Engineer: The target is a glutaredoxin family protein from Lachnospiraceae.

Target sequence: MKELTWFYMKGCPYCAQAGRALEELKKENPSYENVSIHQIDENAEPETADKYDYYSVPSIFLGDEKLYEAHRGEGYEECKGHVKAALDKAMSE

Starting minibinder sequence: NILDELKRAAATADPETRADLLKVITAIENGDSKDTIRAKAEFAKYQAQGREYRKVLLRAIESLN

This is the structural model for those sequences.
Amino acid sequence: MKELTWFYMKGCPYCAQAGRALEELKKENPSYENVSIHQIDENAEPETADKYDYYSVPSIFLGDEKLYEAHRGEGYEECKGHVKAALDKAMSE
Amino acid sequence: NILDELKRAAATADPETRADLLKVITAIENGDSKDTIRAKAEFAKYQAQGREYRKVLLRAIESLN
């Protein structure tokens, strides 16, 4: 099981949306709590963020593979589906 | 200066990010209040598609303090 790398920015509504989705998914399937997630504030760790190829926050990586990147206008259920897929991927690896 | 940086950013941004940057530029050029400029810059920053645009917007917000 590999660690997810999760880029975010304080105050970002898309980041808040993804955080709520993560918590709901953990309640629905407690096994998701076993997935290690390293959350990185792109403004607190800009040098680390520079090493990853992403445009929008939040973005979720497994190693250097981007599994999810939020887009403008994305709704909660779409976001939740993508967060779930990223968790499932990490558990299979 | 920050206004020049915002204008350069707008020239390279995708249409949606550019539209938000232009609203910030217009607010500055109109002499709007610091609170109005900050609110527009924060809105633009949360939606900007590219870290370079978020960095410029963050610097603009910090310049209002």
């Amino acid at each position: 099981m590999k660690e997810l790398t999760w880029f975010y920015m304080k105050g970002c509504p898309y980041c808040a949306q993804a955080g709520r989705a993560l918590e709901e998914l953990k309640k629905e399937n407690p096994s998701y709590e076993n997935v290690s997630i390293h959350q990185i504030d792109e403004n607190a760790e800009p040098e680390t963020a520079d090493k990853y190829d992403y445009y929008s926050v939040p973005s979720i990586f497994l190693g250097d593979e981007k599994l999810y990147e939020a887009h403008r206008g994305e709704g909660y259920e779409e976001c939740k589906g993508h967060v779930k897929a990223a968790l499932d991927k990490a558990m299979s690896e | 200066n920050i206004l020049d940086e915002l204008k350069r950013a707008a020239a390279t941004a995708d249409p949606e990010t550019r539209a938000d940057l232009l609203k910030v530029i217009t607010a500055i050029e109109n002499g709007d209040s610091k609170d109005t400029i900050r609110a527009k810059a924060e809105f633009a920053k949360y939606q900007a598609q590219g870290r370079e645009y978020r960095k410029v917007l963050l610097r603009a917000i910090e310049s209002l303090n």

Analyst: All the structures and outcomes here are computed predictions, with no experimental check.

Engineer: With the starting design as the reference, what does R54M do?

Analyst: Arg54, in binder helix 4, rests against target Met9, forms a salt bridge with Glu42 and hydrogen bonds to the backbone of Tyr55. The variant is expected to be a far weaker binder. It cannot be placed reliably on the target, but methionine can make neither polar interaction, which probably accounts for the loss.

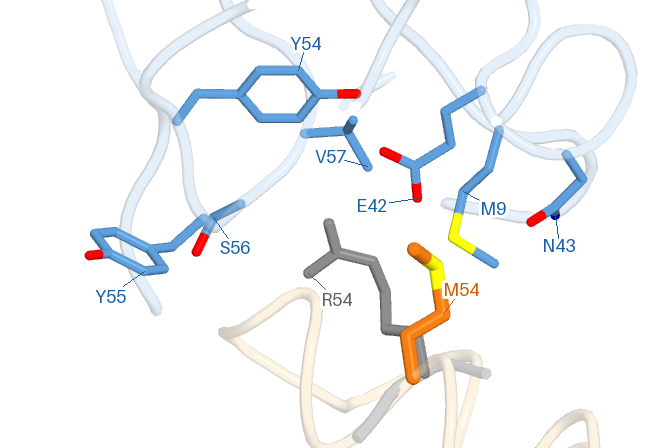
R54M near target Met9, Glu42 and Tyr55, with the old side chain gray, the new one orange and target residues blue. These views use one predicted model apiece and draw its polar contacts as dashes; the text goes by what most predictions agree on, which may be fewer bonds.

Engineer: What about Q47E, in helix 3?

Analyst: Binder Gln47 lies against target Arg72 and shares a backbone hydrogen bond with it. The change is expected to enhance affinity, so this variant becomes the reference. Glu47 keeps both contacts and adds a salt bridge to Arg72, while also touching and hydrogen bonding to target Tyr14. A carboxylate on a side chain of nearly the same size seems to suit both neighbors.

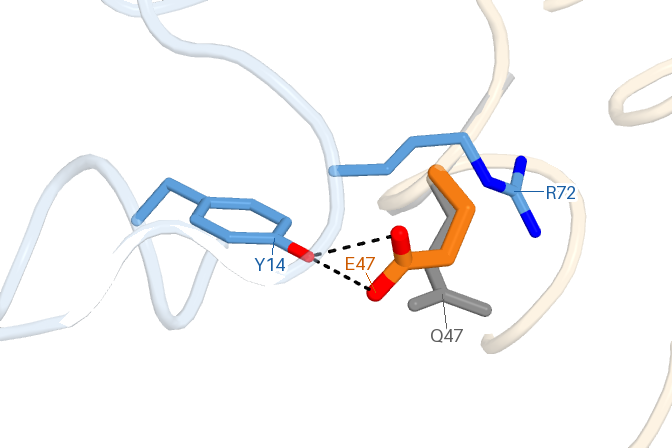
Q47E with target Tyr14 and Arg72.

Engineer: And A48Q, in the loop that follows?

Analyst: Binder Ala48 only grazes target Tyr55 and Ser56. Glutamine is expected to reduce affinity sharply. No dependable bound arrangement emerges, so the cause is uncertain, though there may be no room for a longer side chain.

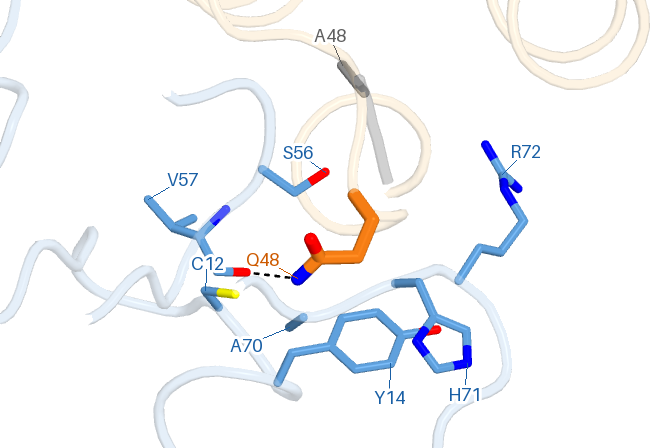
A48Q amid target Tyr14, Ser56, Val57 and Arg72.

Engineer: How does E16G fare?

Analyst: Glu16, in binder helix 2, leans on target Arg72 and pairs with its charge. This variant is expected to be a weaker binder. Gly16 makes a backbone hydrogen bond to Arg72, which apparently does not make up for the lost salt bridge. Glycine may also loosen the helix.

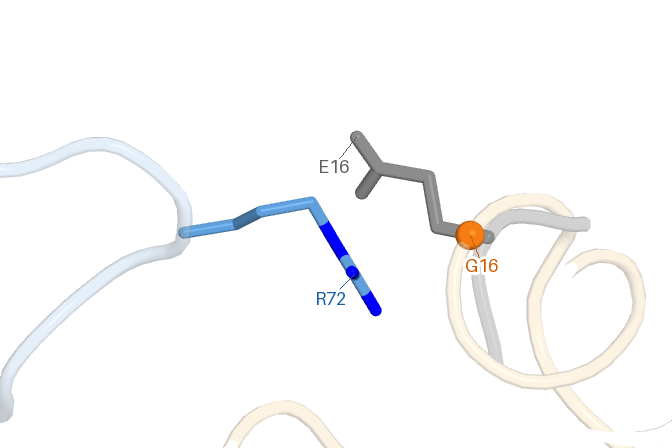
E16G beside target Arg72.

Engineer: What happens with R54V?

Analyst: Binder Arg54 still engages target Met9, Glu42 and the Tyr55 backbone. Valine is expected to reduce affinity greatly. It just brushes Tyr55, and the binder shifts. Binder Glu42 now meets target Asn43, and binder Lys45 bonds to target Glu42 and Asn43, but binder Glu16 and Asp20 lose their salt bridges to target Arg72. The long arginine may help set the orientation of the whole binder.

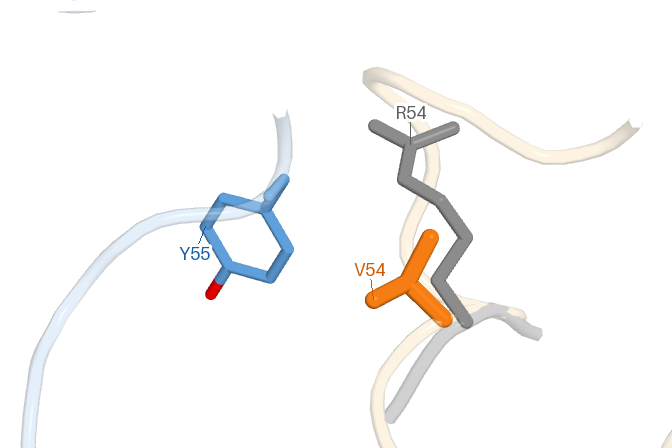
R54V near target Tyr55, with the old binder laid onto the new pose.

Engineer: Back in the loop, what does Q49K do?

Analyst: Binder Gln49 sits against target Arg72. With lysine, the design is expected to be a stronger binder, and the reference now carries Q47E/Q49K. Lys49 lies against target Tyr55 instead. Its long, positively charged side chain plausibly suits an aromatic ring better than it would an arginine.

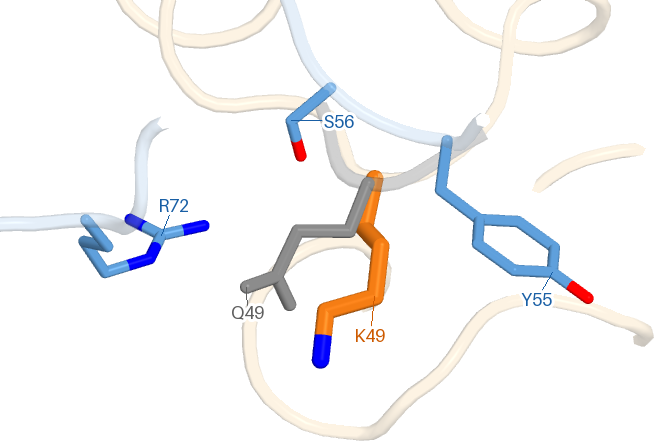
Q49K with target Tyr55, Ser56 and Arg72.

Engineer: And Y46R?

Analyst: Tyr46, in binder helix 3, covers target Met9, Gly11, Cys12 and Pro13. A much weaker binder is expected. Arg46 retains only the Pro13 contact, and binder Glu16 loses its salt bridge to target Arg72. This largely nonpolar patch seems to prefer a broad ring to a flexible, charged chain.

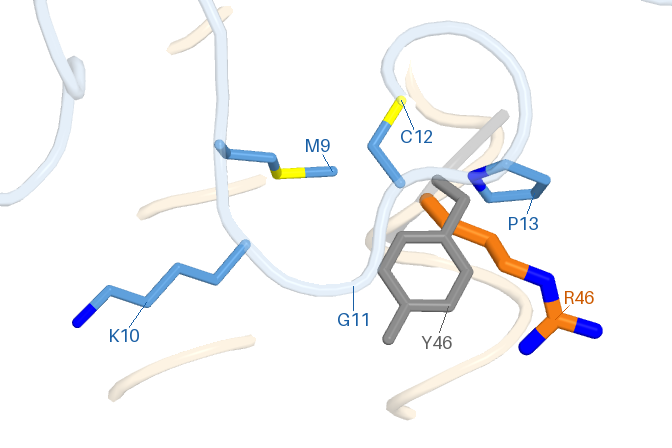
Y46R beside the target stretch from Met9 to Pro13.

Engineer: How does R54M behave on the current reference?

Analyst: Binder Arg54 has the same target partners, Met9, Glu42 and Tyr55. Methionine is again expected to reduce affinity severely, and the binder's placement is again unreliable. The changes at positions 47 and 49 apparently cannot compensate for losing the arginine.

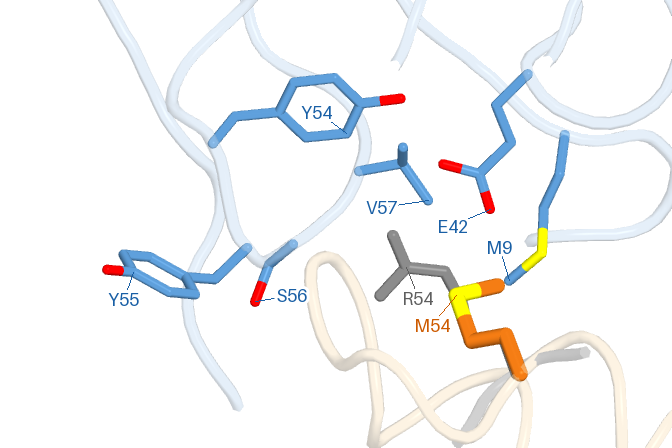
R54M near target Met9, Glu42 and Tyr55, with the variant laid onto the earlier design's pose.

Engineer: What about E16D?

Analyst: Binder Glu16 touches target Arg72 and forms a salt bridge with it. Affinity is expected to stay about the same, so the reference keeps glutamate. Asp16 preserves both interactions. Taken with the glycine variant, this suggests that the negative charge matters more than the exact length.

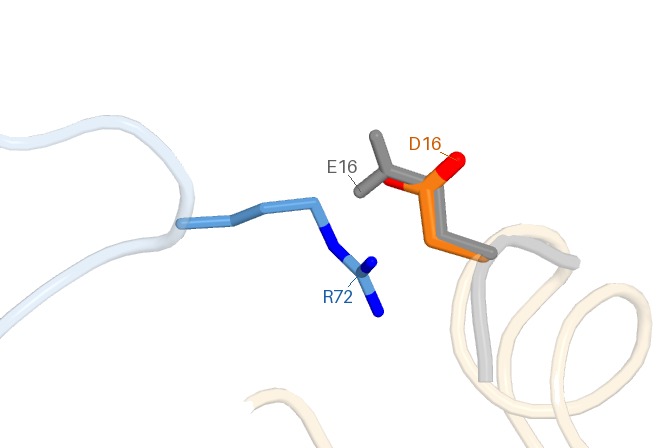
E16D beside target Arg72.

Engineer: What does E47K do?

Analyst: Binder Glu47 nestles against target Tyr14 and Arg72, with a hydrogen bond to the first, and a salt bridge and backbone hydrogen bond to the second. The variant is expected to be a far weaker binder. Lys47 still touches Arg72 and keeps the backbone bond, but it loses Tyr14 and puts two positive charges close together. Repulsion probably replaces attraction.

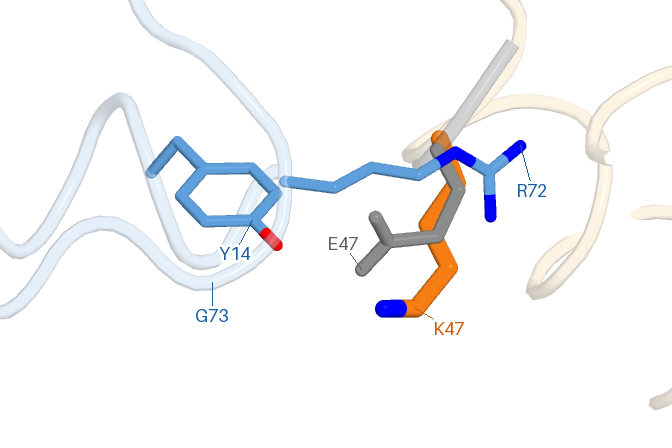
E47K with target Tyr14, Arg72 and Gly73.

Engineer: And R54K?

Analyst: Binder Arg54 contacts target Met9, pairs with Glu42 and bonds to the Tyr55 backbone. Lysine is expected to reduce affinity greatly. Yet it keeps all three interactions, and binder Lys55 gains a salt bridge to target Asp50, so the contacts do not explain the result. Perhaps arginine's flat guanidinium group, with its several hydrogen bond donors, holds both polar partners in better geometry.

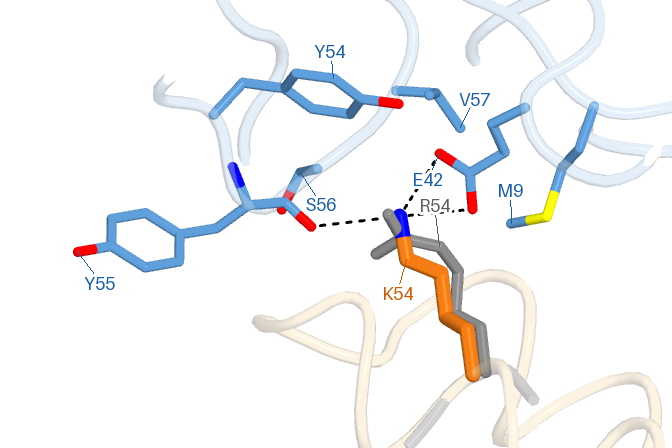
R54K near target Met9, Glu42 and Tyr55.

Engineer: How does K45L turn out?

Analyst: Lys45, in binder helix 3, lies alongside target Met9. Leucine is expected to enhance affinity, making Q47E/Q49K/K45L the reference. Leu45 keeps that contact, and binder Leu58 now reaches Met9 too, while binder Arg54 leaves it. Binder Glu47 also loses its backbone hydrogen bond to target Arg72. Surrounding a hydrophobic methionine with leucines likely outweighs those losses.

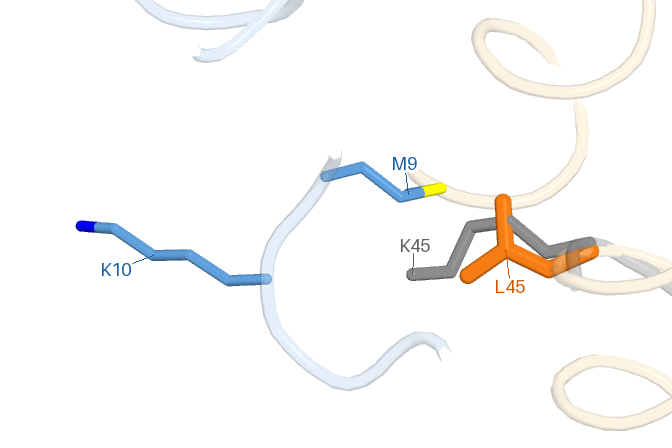
K45L with target Met9 and Lys10.

Engineer: What about L58H, in helix 4?

Analyst: Binder Leu58 touches target Met9. With histidine, a weaker binder is expected. His58 keeps Met9 and adds contact and a hydrogen bond with target Asn43, while binder Arg54 returns to Met9, so the contacts alone give no reason for the drop. Partly burying a polar ring may cost more than the new bond repays.

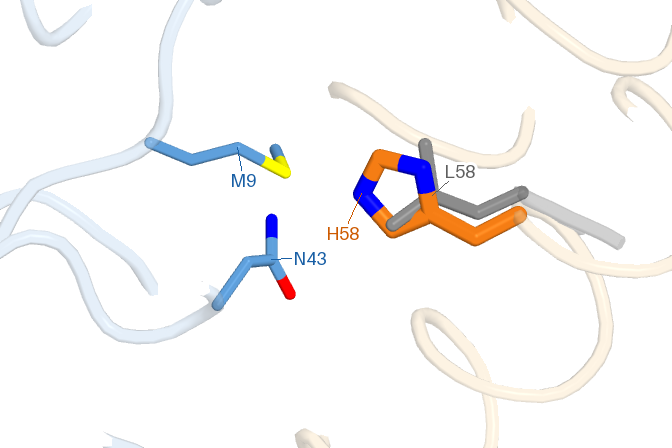
L58H with target Met9 and Asn43.

Engineer: In the same helix, what does R51E do?

Analyst: Binder Arg51 stretches across target Glu42, Ala49 and Tyr54, forms salt bridges with Glu42 and Asp50, and hydrogen bonds to the Pro46 backbone. The change is expected to reduce affinity drastically. There is no trustworthy complex to inspect, but a glutamate would probably be repelled by both target acids.

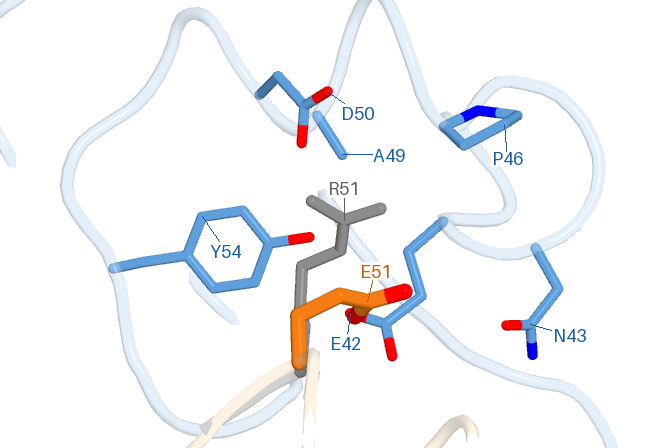
R51E near target Glu42, Pro46 and Asp50, with the variant laid onto the earlier design's pose.

Engineer: And R51Y?

Analyst: This replaces the same arginine, which links target Glu42 and Asp50. The variant is expected to be a weaker binder, though the loss is smaller than with glutamate. Tyr51 rests on target Glu42 and Pro46 without salt bridges, and binder Lys49 parts from target Tyr55. A neutral ring presumably avoids repulsion but cannot supply the charge pairing.

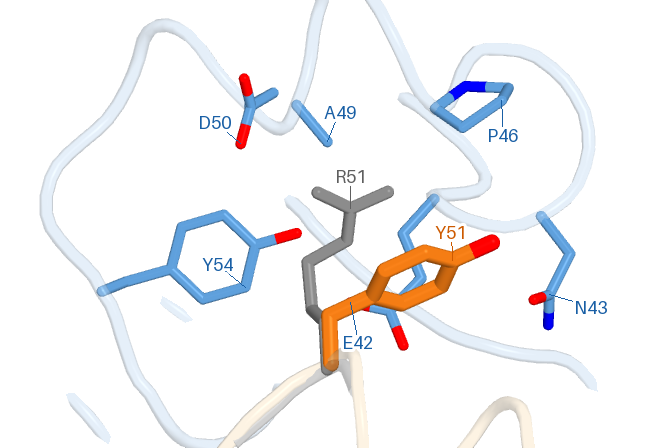
R51Y among target Glu42, Pro46, Asp50 and Tyr54.

Engineer: What happens with G50E?

Analyst: Gly50, in the binder loop before helix 4, makes a hydrogen bond with target Tyr55, backbone to backbone. Glutamate is expected to reduce affinity steeply. Glu50 touches Tyr55 but lacks that bond, while binder Lys49 and Leu58 lose target Tyr55 and Met9, respectively. The close backbone approach may depend on glycine's small size or its freedom to adopt unusual angles.

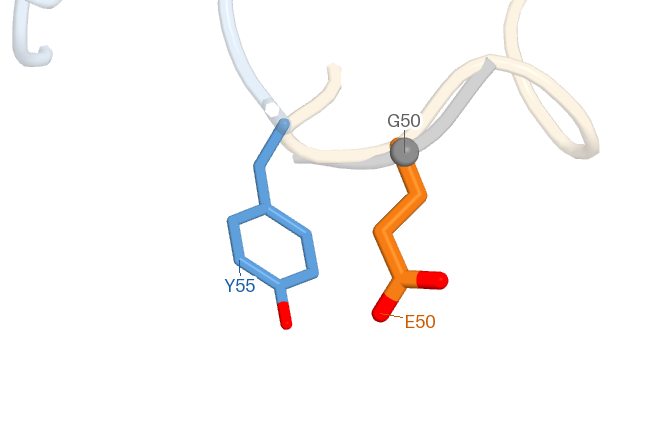
G50E beside target Tyr55.

Engineer: How about G50M?

Analyst: The starting point is again the glycine's backbone bond to target Tyr55. This variant is also expected to be a much weaker binder. Met50 touches Tyr55 without the bond, and the same contacts of binder Lys49 and Leu58 disappear. Since charged and nonpolar replacements behave alike, the likely problem is having a sizable side chain here at all.

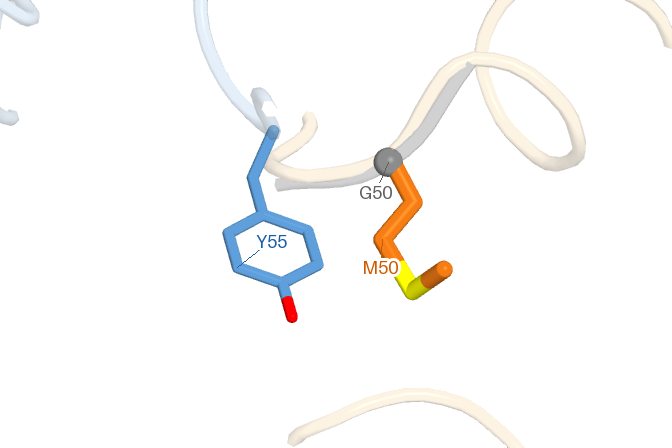
G50M beside target Tyr55.

Engineer: What does E47F do?

Analyst: Binder Glu47 touches target Tyr14 and Arg72, hydrogen bonding to one and pairing charges with the other. Phenylalanine is expected to reduce affinity greatly. Phe47 meets Tyr14 and makes a backbone hydrogen bond to Arg72, but both carboxylate interactions vanish. Binder Arg54 also replaces binder Leu58 against target Met9. A bulky ring seems poorly matched to this polar site.

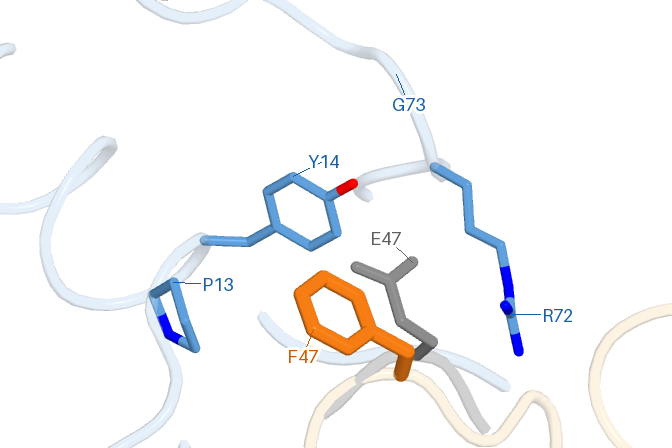
E47F with target Pro13, Tyr14 and Arg72.

Engineer: And E47V?

Analyst: Valine replaces the same glutamate, bonded to target Tyr14 and Arg72. A weaker binder is expected, though less markedly than with lysine or phenylalanine. Val47 touches both residues without bonding to either, and binder Lys49 loses target Tyr55. It probably avoids excess bulk and repulsion while still missing the carboxylate's attraction.

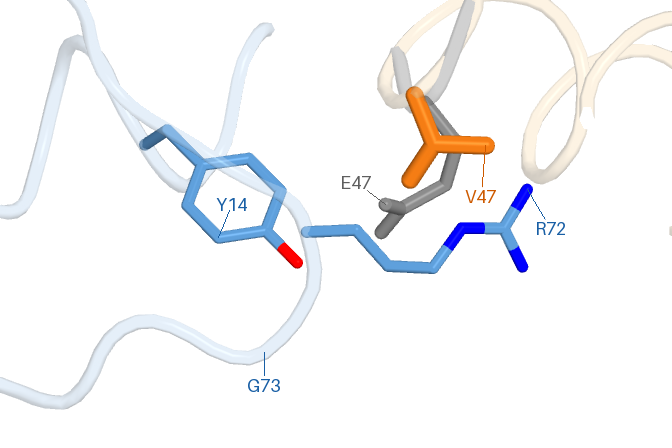
E47V with target Tyr14, Arg72 and Gly73.

Engineer: Which design comes out best overall?

Analyst: The reference carrying K45L/Q47E/Q49K, which is expected to be a far stronger binder than the start and has a confidently predicted interface.

Final sequence: NILDELKRAAATADPETRADLLKVITAIENGDSKDTIRAKAEFALYEAKGREYRKVLLRAIESLN

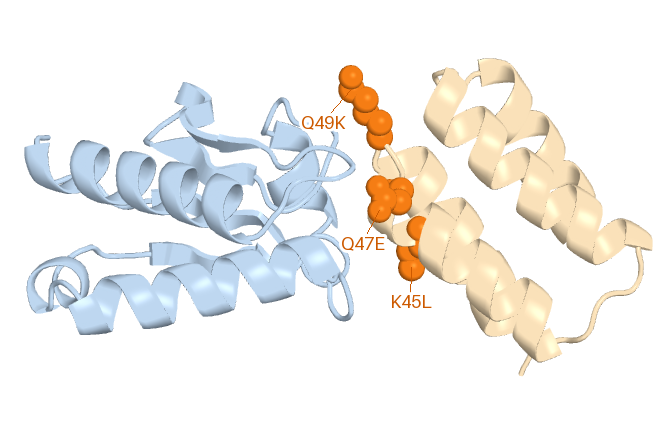
The whole final complex, with the target pale blue, the binder pale orange and the K45L/Q47E/Q49K side chains as orange spheres.

Engineer: So what does this target want from a binder?

Analyst: The predictions favor matching each patch with its own chemistry. Around target Arg72 they favor acids: glutamate at binder position 47, which also bonds to target Tyr14, and either glutamate or aspartate at 16. Binder Asp20 pairs with the same arginine, though no variant tests it. Facing target Glu42 and Asp50, they favor arginine at binder positions 51 and 54, where it joins salt bridges to backbone hydrogen bonds. Even lysine falls far short at 54.

Around target Met9, the preference is for leucine at binder positions 45 and 58, with tyrosine at 46 extending to target Pro13. The binder loop beside target Tyr55 does best with alanine at 48, lysine at 49 and glycine at 50.

The predictions argue against reversing the charge at 47 or 51, removing the acid at 16 or 47, replacing either arginine, enlarging 48 or 50, and putting charged or more polar side chains against target Met9, even when they add a hydrogen bond.